Designing a minibinder for a DUF433 protein

This site on a DUF433 domain-containing protein from Bacteroidota poses a mixed chemical problem. Its helices expose leucines and an isoleucine among charged side chains, while a neighbouring patch of strand and loop presents arginines and a histidine. Covering a greasy group is usually favorable, but covering a charge means stripping away its water, and a binder here meets both.

The target sequence: MTLSKKSIELPLRQDEHGVIRIGDSRVSLDLIIQSWQNGFSAEEIASQFTAISLADVYASICFYLQNQEQVDAYLAENEKLAKALRKEIESTFPSSALRKKLLQNRPQ

The starting design, a helical minibinder of 74 residues: MTLYAFISKSIQSADNPEEVFDAFVYFFYYVEKSSDREAIEDLLDDILEAFEEYAEEDDEIKKLAELAIEMVEN

Structure prediction before any mutation:
């Protein structure tokens, strides 16, 4: 028996909002790679995100390792934008103010 | 990175009550800024499913979940 030469299809798709998702799930590539960079194994990551398979996790890590410069830049830009968004949202909807309102009797 | 993507990631990454609370705050901001009903409903489903156990065990999170439903339905 001769093994056929097949490419592994990447389980990556970009949704209409620009999020790179894993397979049919709503798990983002960013979460997988950030977890792996923080020292979690592929098996630990798959246990954390039960909507994706271990094969999907390994394929995502493989994609990252083959495209590190591009993915690192993508993640860094996303983190910069996330930091700016957190600041904007906190200034508009301070979590401390909302928490205080929820603990008080409604309505006021 | 879009506001939608930021919130979606925040929901999926939250693993303590403070981060859960913050994810709801980000969702409330989105509901006020967006007219994309499909995106709002997708995020509502995500946040309610992701934090069901937190809402069952934490009265503050339960109130946030109830408010989220009210904001989308009204």
């Amino acid at each position: 028996m001769t093994l056929s030469k097949k490419s592994i299809e990447l389980p990556l798709r970009q949704d209409e909002h620009g999020v790179i998702r894993i397979g049919d799930s709503r798990v983002s590539l960013d979460l997988i790679i950030q977890s792996w960079q923080n020292g979690f194994s592929a098996e630990e990551i798959a246990s954390q995100f039960t909507a994706i398979s271990l094969a999907d996790v390994y394929a995502s890590i493989c994609f990252y390792l083959q495209n590190q410069e591009q993915v690192d830049a993508y993640l860094a830009e996303n983190e910069k934008l996330a930091k700016a968004l957190r600041k904007e949202i906190e200034s508009t909807f301070p979590s401390s103010a909302l928490r205080k309102k929820l603990l008080q009797n409604r309505p006021q | 990175m879009t506001l939608y993507a930021f919130i979606s990631k925040s929901i999926q990454s939250a693993d303590n009550p403070e981060e859960v609370f913050d994810a709801f705050v980000y969702f409330f901001y989105y509901v006020e800024k967006s007219s994309d009903r499909e995106a709002i409903e997708d995020l509502l489903d995500d946040i309610l499913e992701a934090f069901e156990e937190y809402a069952e065990e934490d009265d503050e999170i339960k109130k946030l979940a109830e408010l989220a439903i009210e904001m989308v339905e009204n």

All structures and binding changes here are computed predictions, not measurements. Each trial makes substitutions in the best design so far, called the parent.

Trial 1 combines L3E, S13P, Y29T and E60P. In the parent, Leu3 rests on the target's Leu85, Ser13 grazes its Leu31, Tyr29 lies across its Glu88, Ile89 and Thr92, and Glu60 pairs with its Arg99. According to the structural model, these substitutions greatly decrease binding. The variant cannot be placed reliably, so its contacts are unknown. Two prolines inside helices are plausible culprits, since proline breaks helical hydrogen bonding.

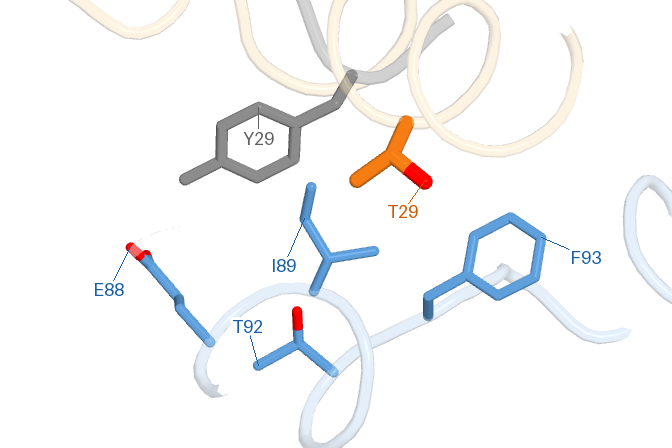
Y29T, with the old side chain in gray, the new one in orange, and target residues Glu88, Ile89, Thr92 and Phe93 in blue. The close-ups each come from a single predicted structure, whose polar contacts are dashed; the discussion ignores those that don't recur across predictions.

Trial 2 makes L3M, Y29R and E60R, revisiting the contacts with target Leu85, Glu88 and Arg99. With these applied, predicted binding is reduced. Met3 and Arg29 both meet the target's Ile89, while Arg60 lies against its Asn105 and Pro107, and the binder shifts. Losing the hydrogen bond to target Glu88 and the salt bridge to Arg99 may outweigh the new contacts.

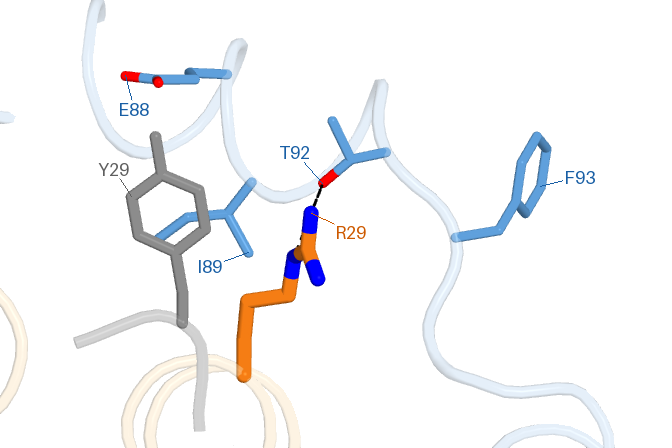
Y29R beside target Glu88, Ile89, Thr92 and Phe93.

Trial 3 brings F6H, S8I, Q12M and D46S. Phe6 sits among target Ala82, Leu85, Arg86 and Ile89, and Ser8 hydrogen-bonds to target Arg21. Gln12 bonds to the target backbone at Arg26 and Ser28, and Asp46 pairs with that same arginine. The predicted affinity is about unaltered. His6 keeps only target Ala82 and Leu85, but Met12 spreads over target Arg26, Val27, Leu31 and Phe49, and Ile8 and Ser46 also meet Arg26. Gains may offset losses, and the parent stays.

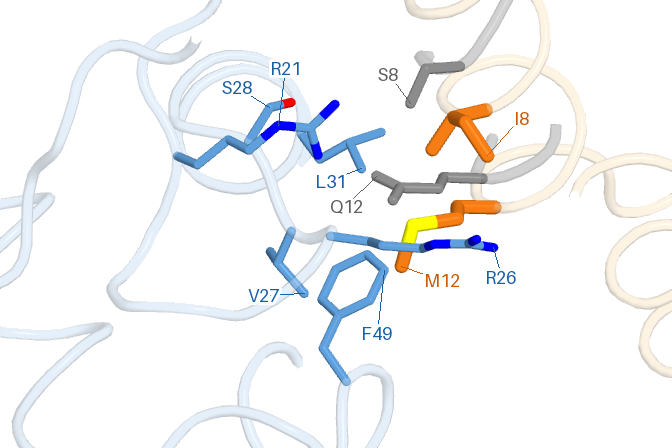
Q12M and S8I among target Arg21, Arg26, Val27, Leu31 and Phe49.

Trial 4 is S8D alone, replacing the serine that bonds to target Arg21. Under S8D, the interface is expected to become stronger. Asp8 forms salt bridges with both Arg21 and Arg26 of the target, and a negative charge probably suits this positive pair better than a neutral hydroxyl does. This variant becomes the parent.

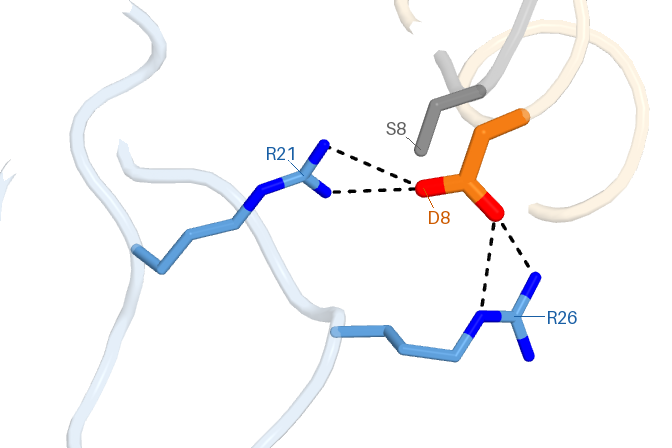
S8D with target Arg21 and Arg26.

Trial 5 tests Y4H, Y26W, K33H and L64I. Tyr4 touches the target's His17, Tyr26 its Arg86 and Ile89, and Leu64 its Leu98 and Leu102, while Lys33 has no lasting partner. Set against the parent, the variant is predicted to bind more weakly. The replacements keep the same neighbours, so the contacts do not explain the decline.

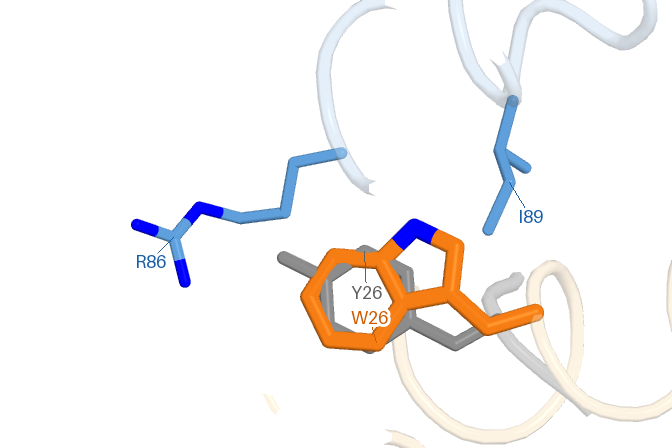
Y26W with target Arg86 and Ile89.

Trial 6 makes only F6E, at the ring nestled among target Ala82, Leu85, Arg86 and Ile89. According to the model, F6E sharply decreases binding. Glu6 still meets the first two but loses the others, and it forms no salt bridge with the arginine. The likely cost is holding a charge against a largely nonpolar surface.

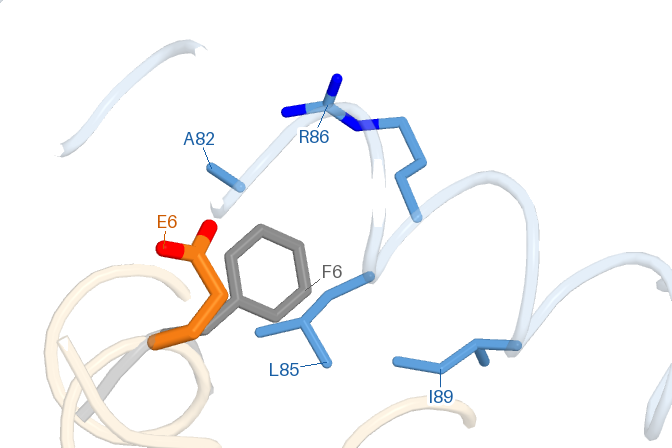
F6E among target Ala82, Leu85, Arg86 and Ile89.

Trial 7 is Y29D. The parent's tyrosine hydrogen-bonds to the target's Glu88 and leans on its Ile89 and Thr92. With Y29D applied, computed binding is reduced. Asp29 touches target Ile89 and Phe93, but the hydrogen bond is gone. A short acid probably covers this surface poorly and may be repelled by the glutamate.

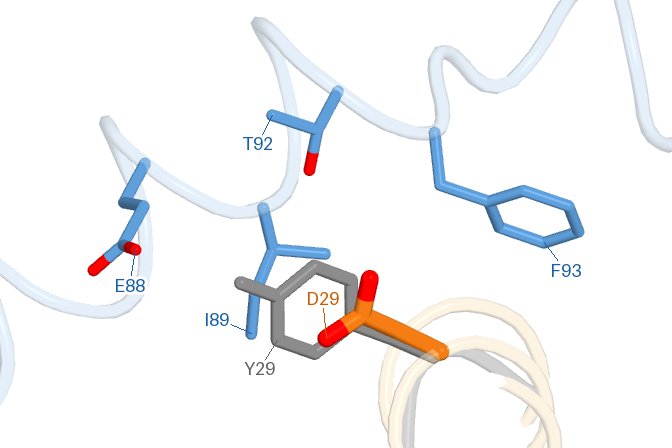
Y29D beside target Glu88, Ile89, Thr92 and Phe93.

Trial 8 combines S13A, D15R, V25H and L67Y. Val25 rests on target Phe93, Ser13 and Leu67 skim target Leu31 and Leu102 respectively, and Asp15 makes no persistent contact. Predicted affinity is improved, and all four substitutions carry forward. His25 fits among target Ile89, Phe93, Ser95 and Leu98 and hydrogen-bonds to the Phe93 backbone. Tyr67 lies against target Lys101 and bonds to it, while Ala13 and Arg15 make only glancing contact. The two new rings are the likeliest contributors, though neither is tested alone.

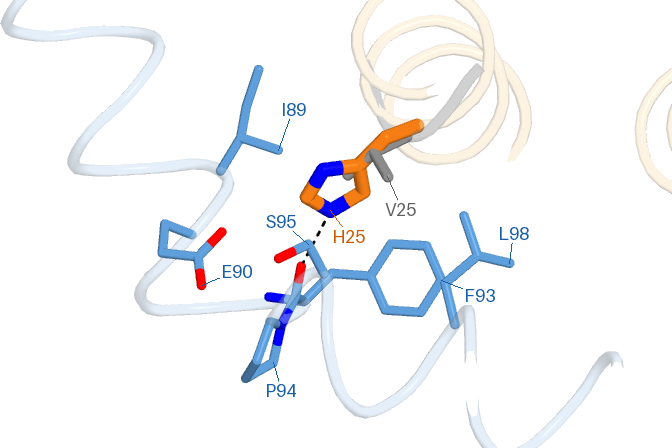
V25H among target Ile89, Phe93, Ser95 and Leu98.

Trial 9 makes Q12A, H25N and E70D. Gln12 now bonds to the target backbone at Arg26 and Val27, His25 occupies the niche by target Phe93, and Glu70 has no regular partner. Under these substitutions, the modelled interface becomes weaker. Ala12 cannot make the glutamine's hydrogen bonds, and Asn25 keeps its bond to the target backbone but loses target Ile89. Either loss could matter.

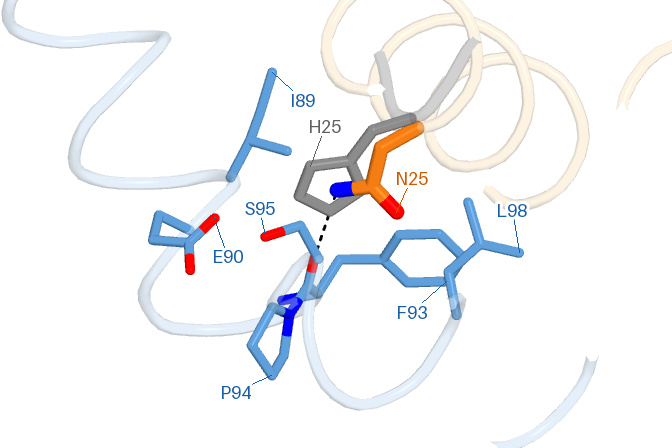
H25N among target Ile89, Phe93, Ser95 and Leu98.

Trial 10 brings F6L, D8Q, H25I and Y29R. In the parent, Phe6, His25 and Tyr29 all touch target Ile89, and Asp8 bridges target Arg21 and Arg26. Compared with that parent, the variant is predicted to bind far more weakly. Leu6 loses the isoleucine, Gln8 has just a hydrogen bond to target Arg21, and Ile25 retains only target Ser95. Arg29 gains a salt bridge with target Glu88, apparently too little to repay the lost charge pairing and packing.

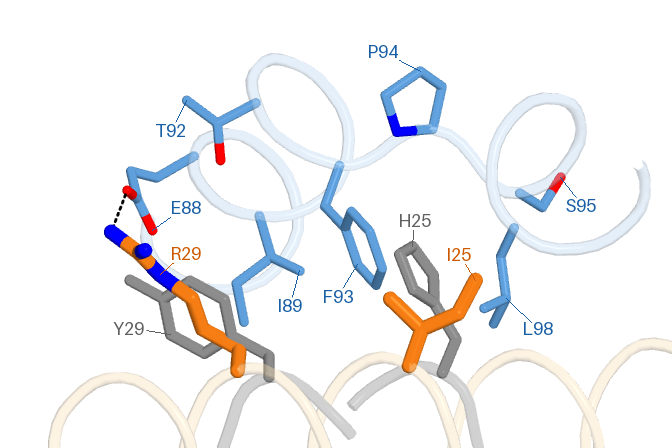
H25I and Y29R with target Glu88, Ile89, Thr92, Phe93 and Ser95.

Trial 11 tests Q12W, R15Y and D42Q. Gln12 holds the target backbone, Arg15 brushes target Gln48 and Phe49, and Asp42 just reaches target Arg26. According to the structural model, the trio decreases binding. Trp12 lies on target Arg26 and Tyr15 on target Gln48, while Gln42 remains peripheral. The bulky rings may not compensate for the hydrogen bonds that Gln12 supplied.

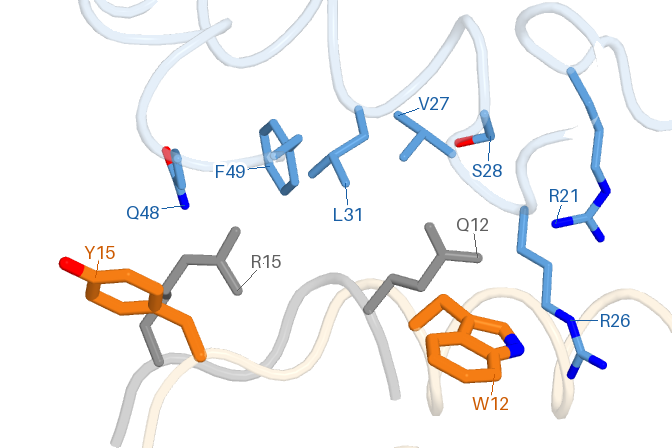
Q12W and R15Y with target Arg26, Val27, Leu31, Gln48 and Phe49.

Trial 12 combines Q12L, A13F, Y26I and E60Y. Gln12 and Ala13 sit by the target's Leu31, Tyr26 covers its Arg86 and Ile89, and Glu60 pairs with its Arg99. With these applied, binding is expected to be reduced. Phe13 reaches target Asp30, Leu31 and Gln34, and Tyr60 finds target Leu102 and Leu103. However, Leu12 hardly engages, Ile26 keeps only target Ile89, and the Arg99 salt bridge disappears. The added packing seems a poor trade for these losses.

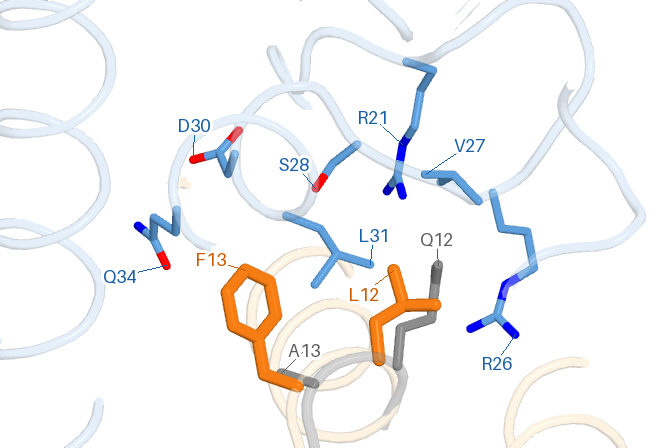
Q12L and A13F with target Arg26, Asp30, Leu31 and Gln34.

Trial 13 makes M1F, Q12W, Y67S and E70Y. Met1 lies on target Asn78, Leu81 and Ala82, Gln12 bonds to the target backbone and Tyr67 to target Lys101, and Glu70 has no stable contact. Predicted affinity is compromised. Phe1 adds contact with target Val19 and a bond between its backbone and that of target His17, but Trp12 and Ser67 only skim the surface, and Tyr70 stays unengaged. The losses at binder positions 12 and 67 plausibly dominate.

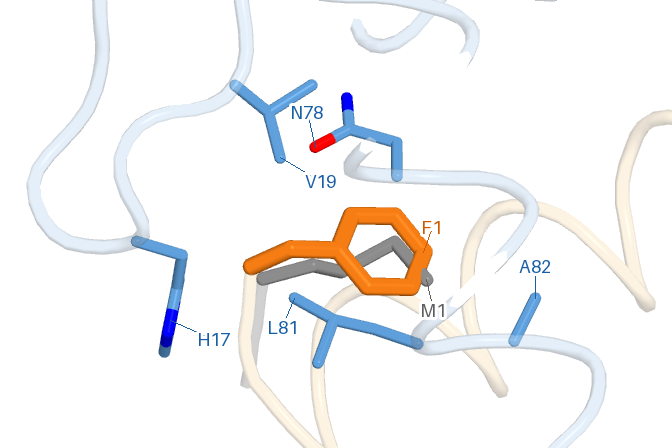
M1F among target His17, Val19, Asn78, Leu81 and Ala82.

Trial 14 brings H25V, D42E, K63L and Y67M. His25 and Tyr67 bond to target Phe93 and Lys101 respectively, Asp42 grazes target Arg26, and Lys63 sits near the similarly charged target Arg106. Versus the parent, the variant binds more weakly in the model. Glu42 gains a salt bridge to target Arg26, Leu63 removes the charge conflict, and Met67 meets target Leu98. Yet Val25 scarcely reaches its neighbours and both hydrogen bonds vanish, suggesting that His25, Tyr67 or both matter.

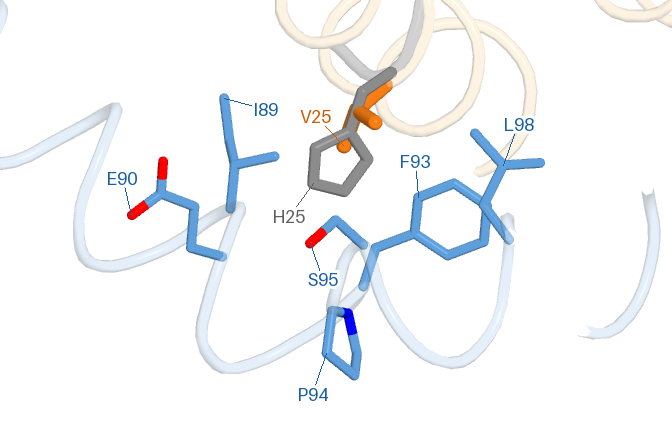
H25V among target Ile89, Phe93, Ser95 and Leu98.

Trial 15 tests F6L, F28L and K63L. Phe6 covers the patch around the target's Leu85, Phe28 touches its Leu98, and Lys63 faces its Arg106. According to the model, these substitutions increase binding, and the variant becomes the parent. Leu6 keeps only target Leu85, Leu28 still meets target Leu98, and Leu63 lies along target Arg106. Relief of charge repulsion is a reasonable explanation, but it is not isolated. Both F6L and K63L also appear in rejected variants, so a group's outcome is no verdict on each member.

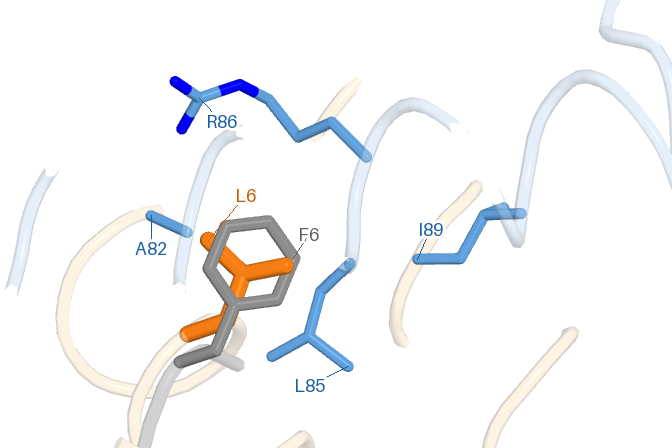
F6L among target Ala82, Leu85, Arg86 and Ile89.

Trial 16 combines L3F, L6I and H25K. Leu3 lightly touches target Leu85 and Ile89, Leu6 rests on that same leucine, and His25 bonds to the backbone of target Phe93. With these applied, predicted binding is reduced. Phe3 and Ile6 both meet target Leu85. Lys25 gains a salt bridge to target Glu90 and a hydrogen bond to target Ser95 but gives up the backbone bond. A flexible, charged chain may suit this niche less than a compact ring, though the other substitutions could share the blame.

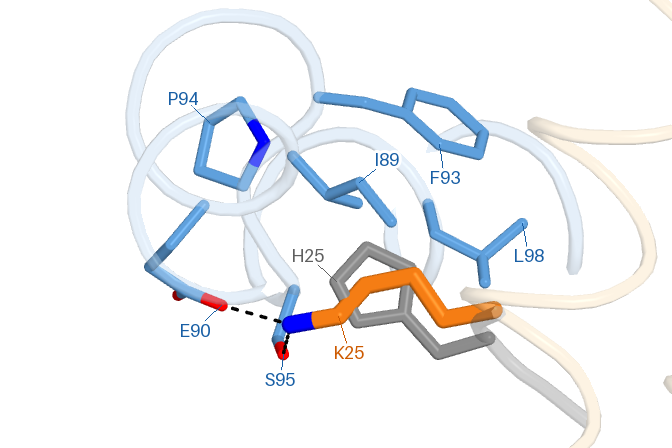
H25K among target Ile89, Glu90, Phe93, Ser95 and Leu98.

The best design is the one from trial 15, carrying F6L, S8D, S13A, D15R, V25H, F28L, K63L and L67Y. Its interface is modelled with confidence, and its predicted binding is far better than that of the starting design.

Its sequence: MTLYALIDKSIQAARNPEEVFDAFHYFLYYVEKSSDREAIEDLLDDILEAFEEYAEEDDEIKLLAEYAIEMVEN

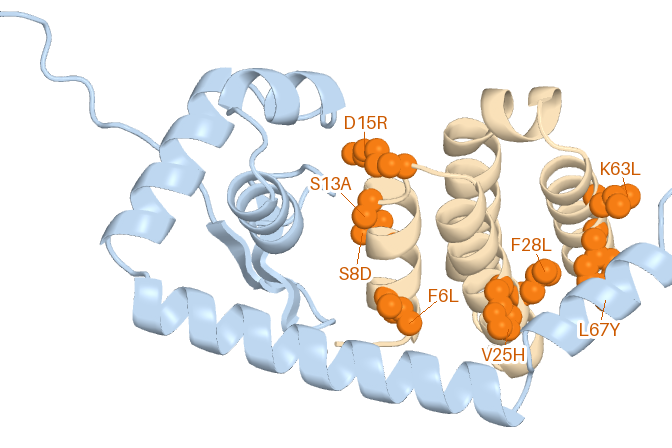
The final complex, with the target in pale blue, the binder in pale orange, and side chains that differ from the start as orange spheres.

The clearest preferences come from single substitutions. The predictions favor an aspartate at binder position 8 to pair with target Arg21 and Arg26. They favor an uncharged side chain at 6, such as leucine or phenylalanine, against target Leu85, and a tyrosine at 29 across target Glu88, Ile89 and Thr92.

Grouped substitutions give more tentative support to a histidine at 25 that both packs and bonds to the target backbone, a tyrosine at 67 along the helix bearing target Leu102, and a leucine at 63 beside target Arg106. They also favor keeping Tyr26 on target Arg86 and Ile89, Glu60 opposite target Arg99, and Gln12 for its backbone hydrogen bonding, although methionine at 12 is tolerated in one combination. The predictions argue against acids at binder positions 6 and 29 and, less certainly, against tryptophan at 12 and prolines within the helices.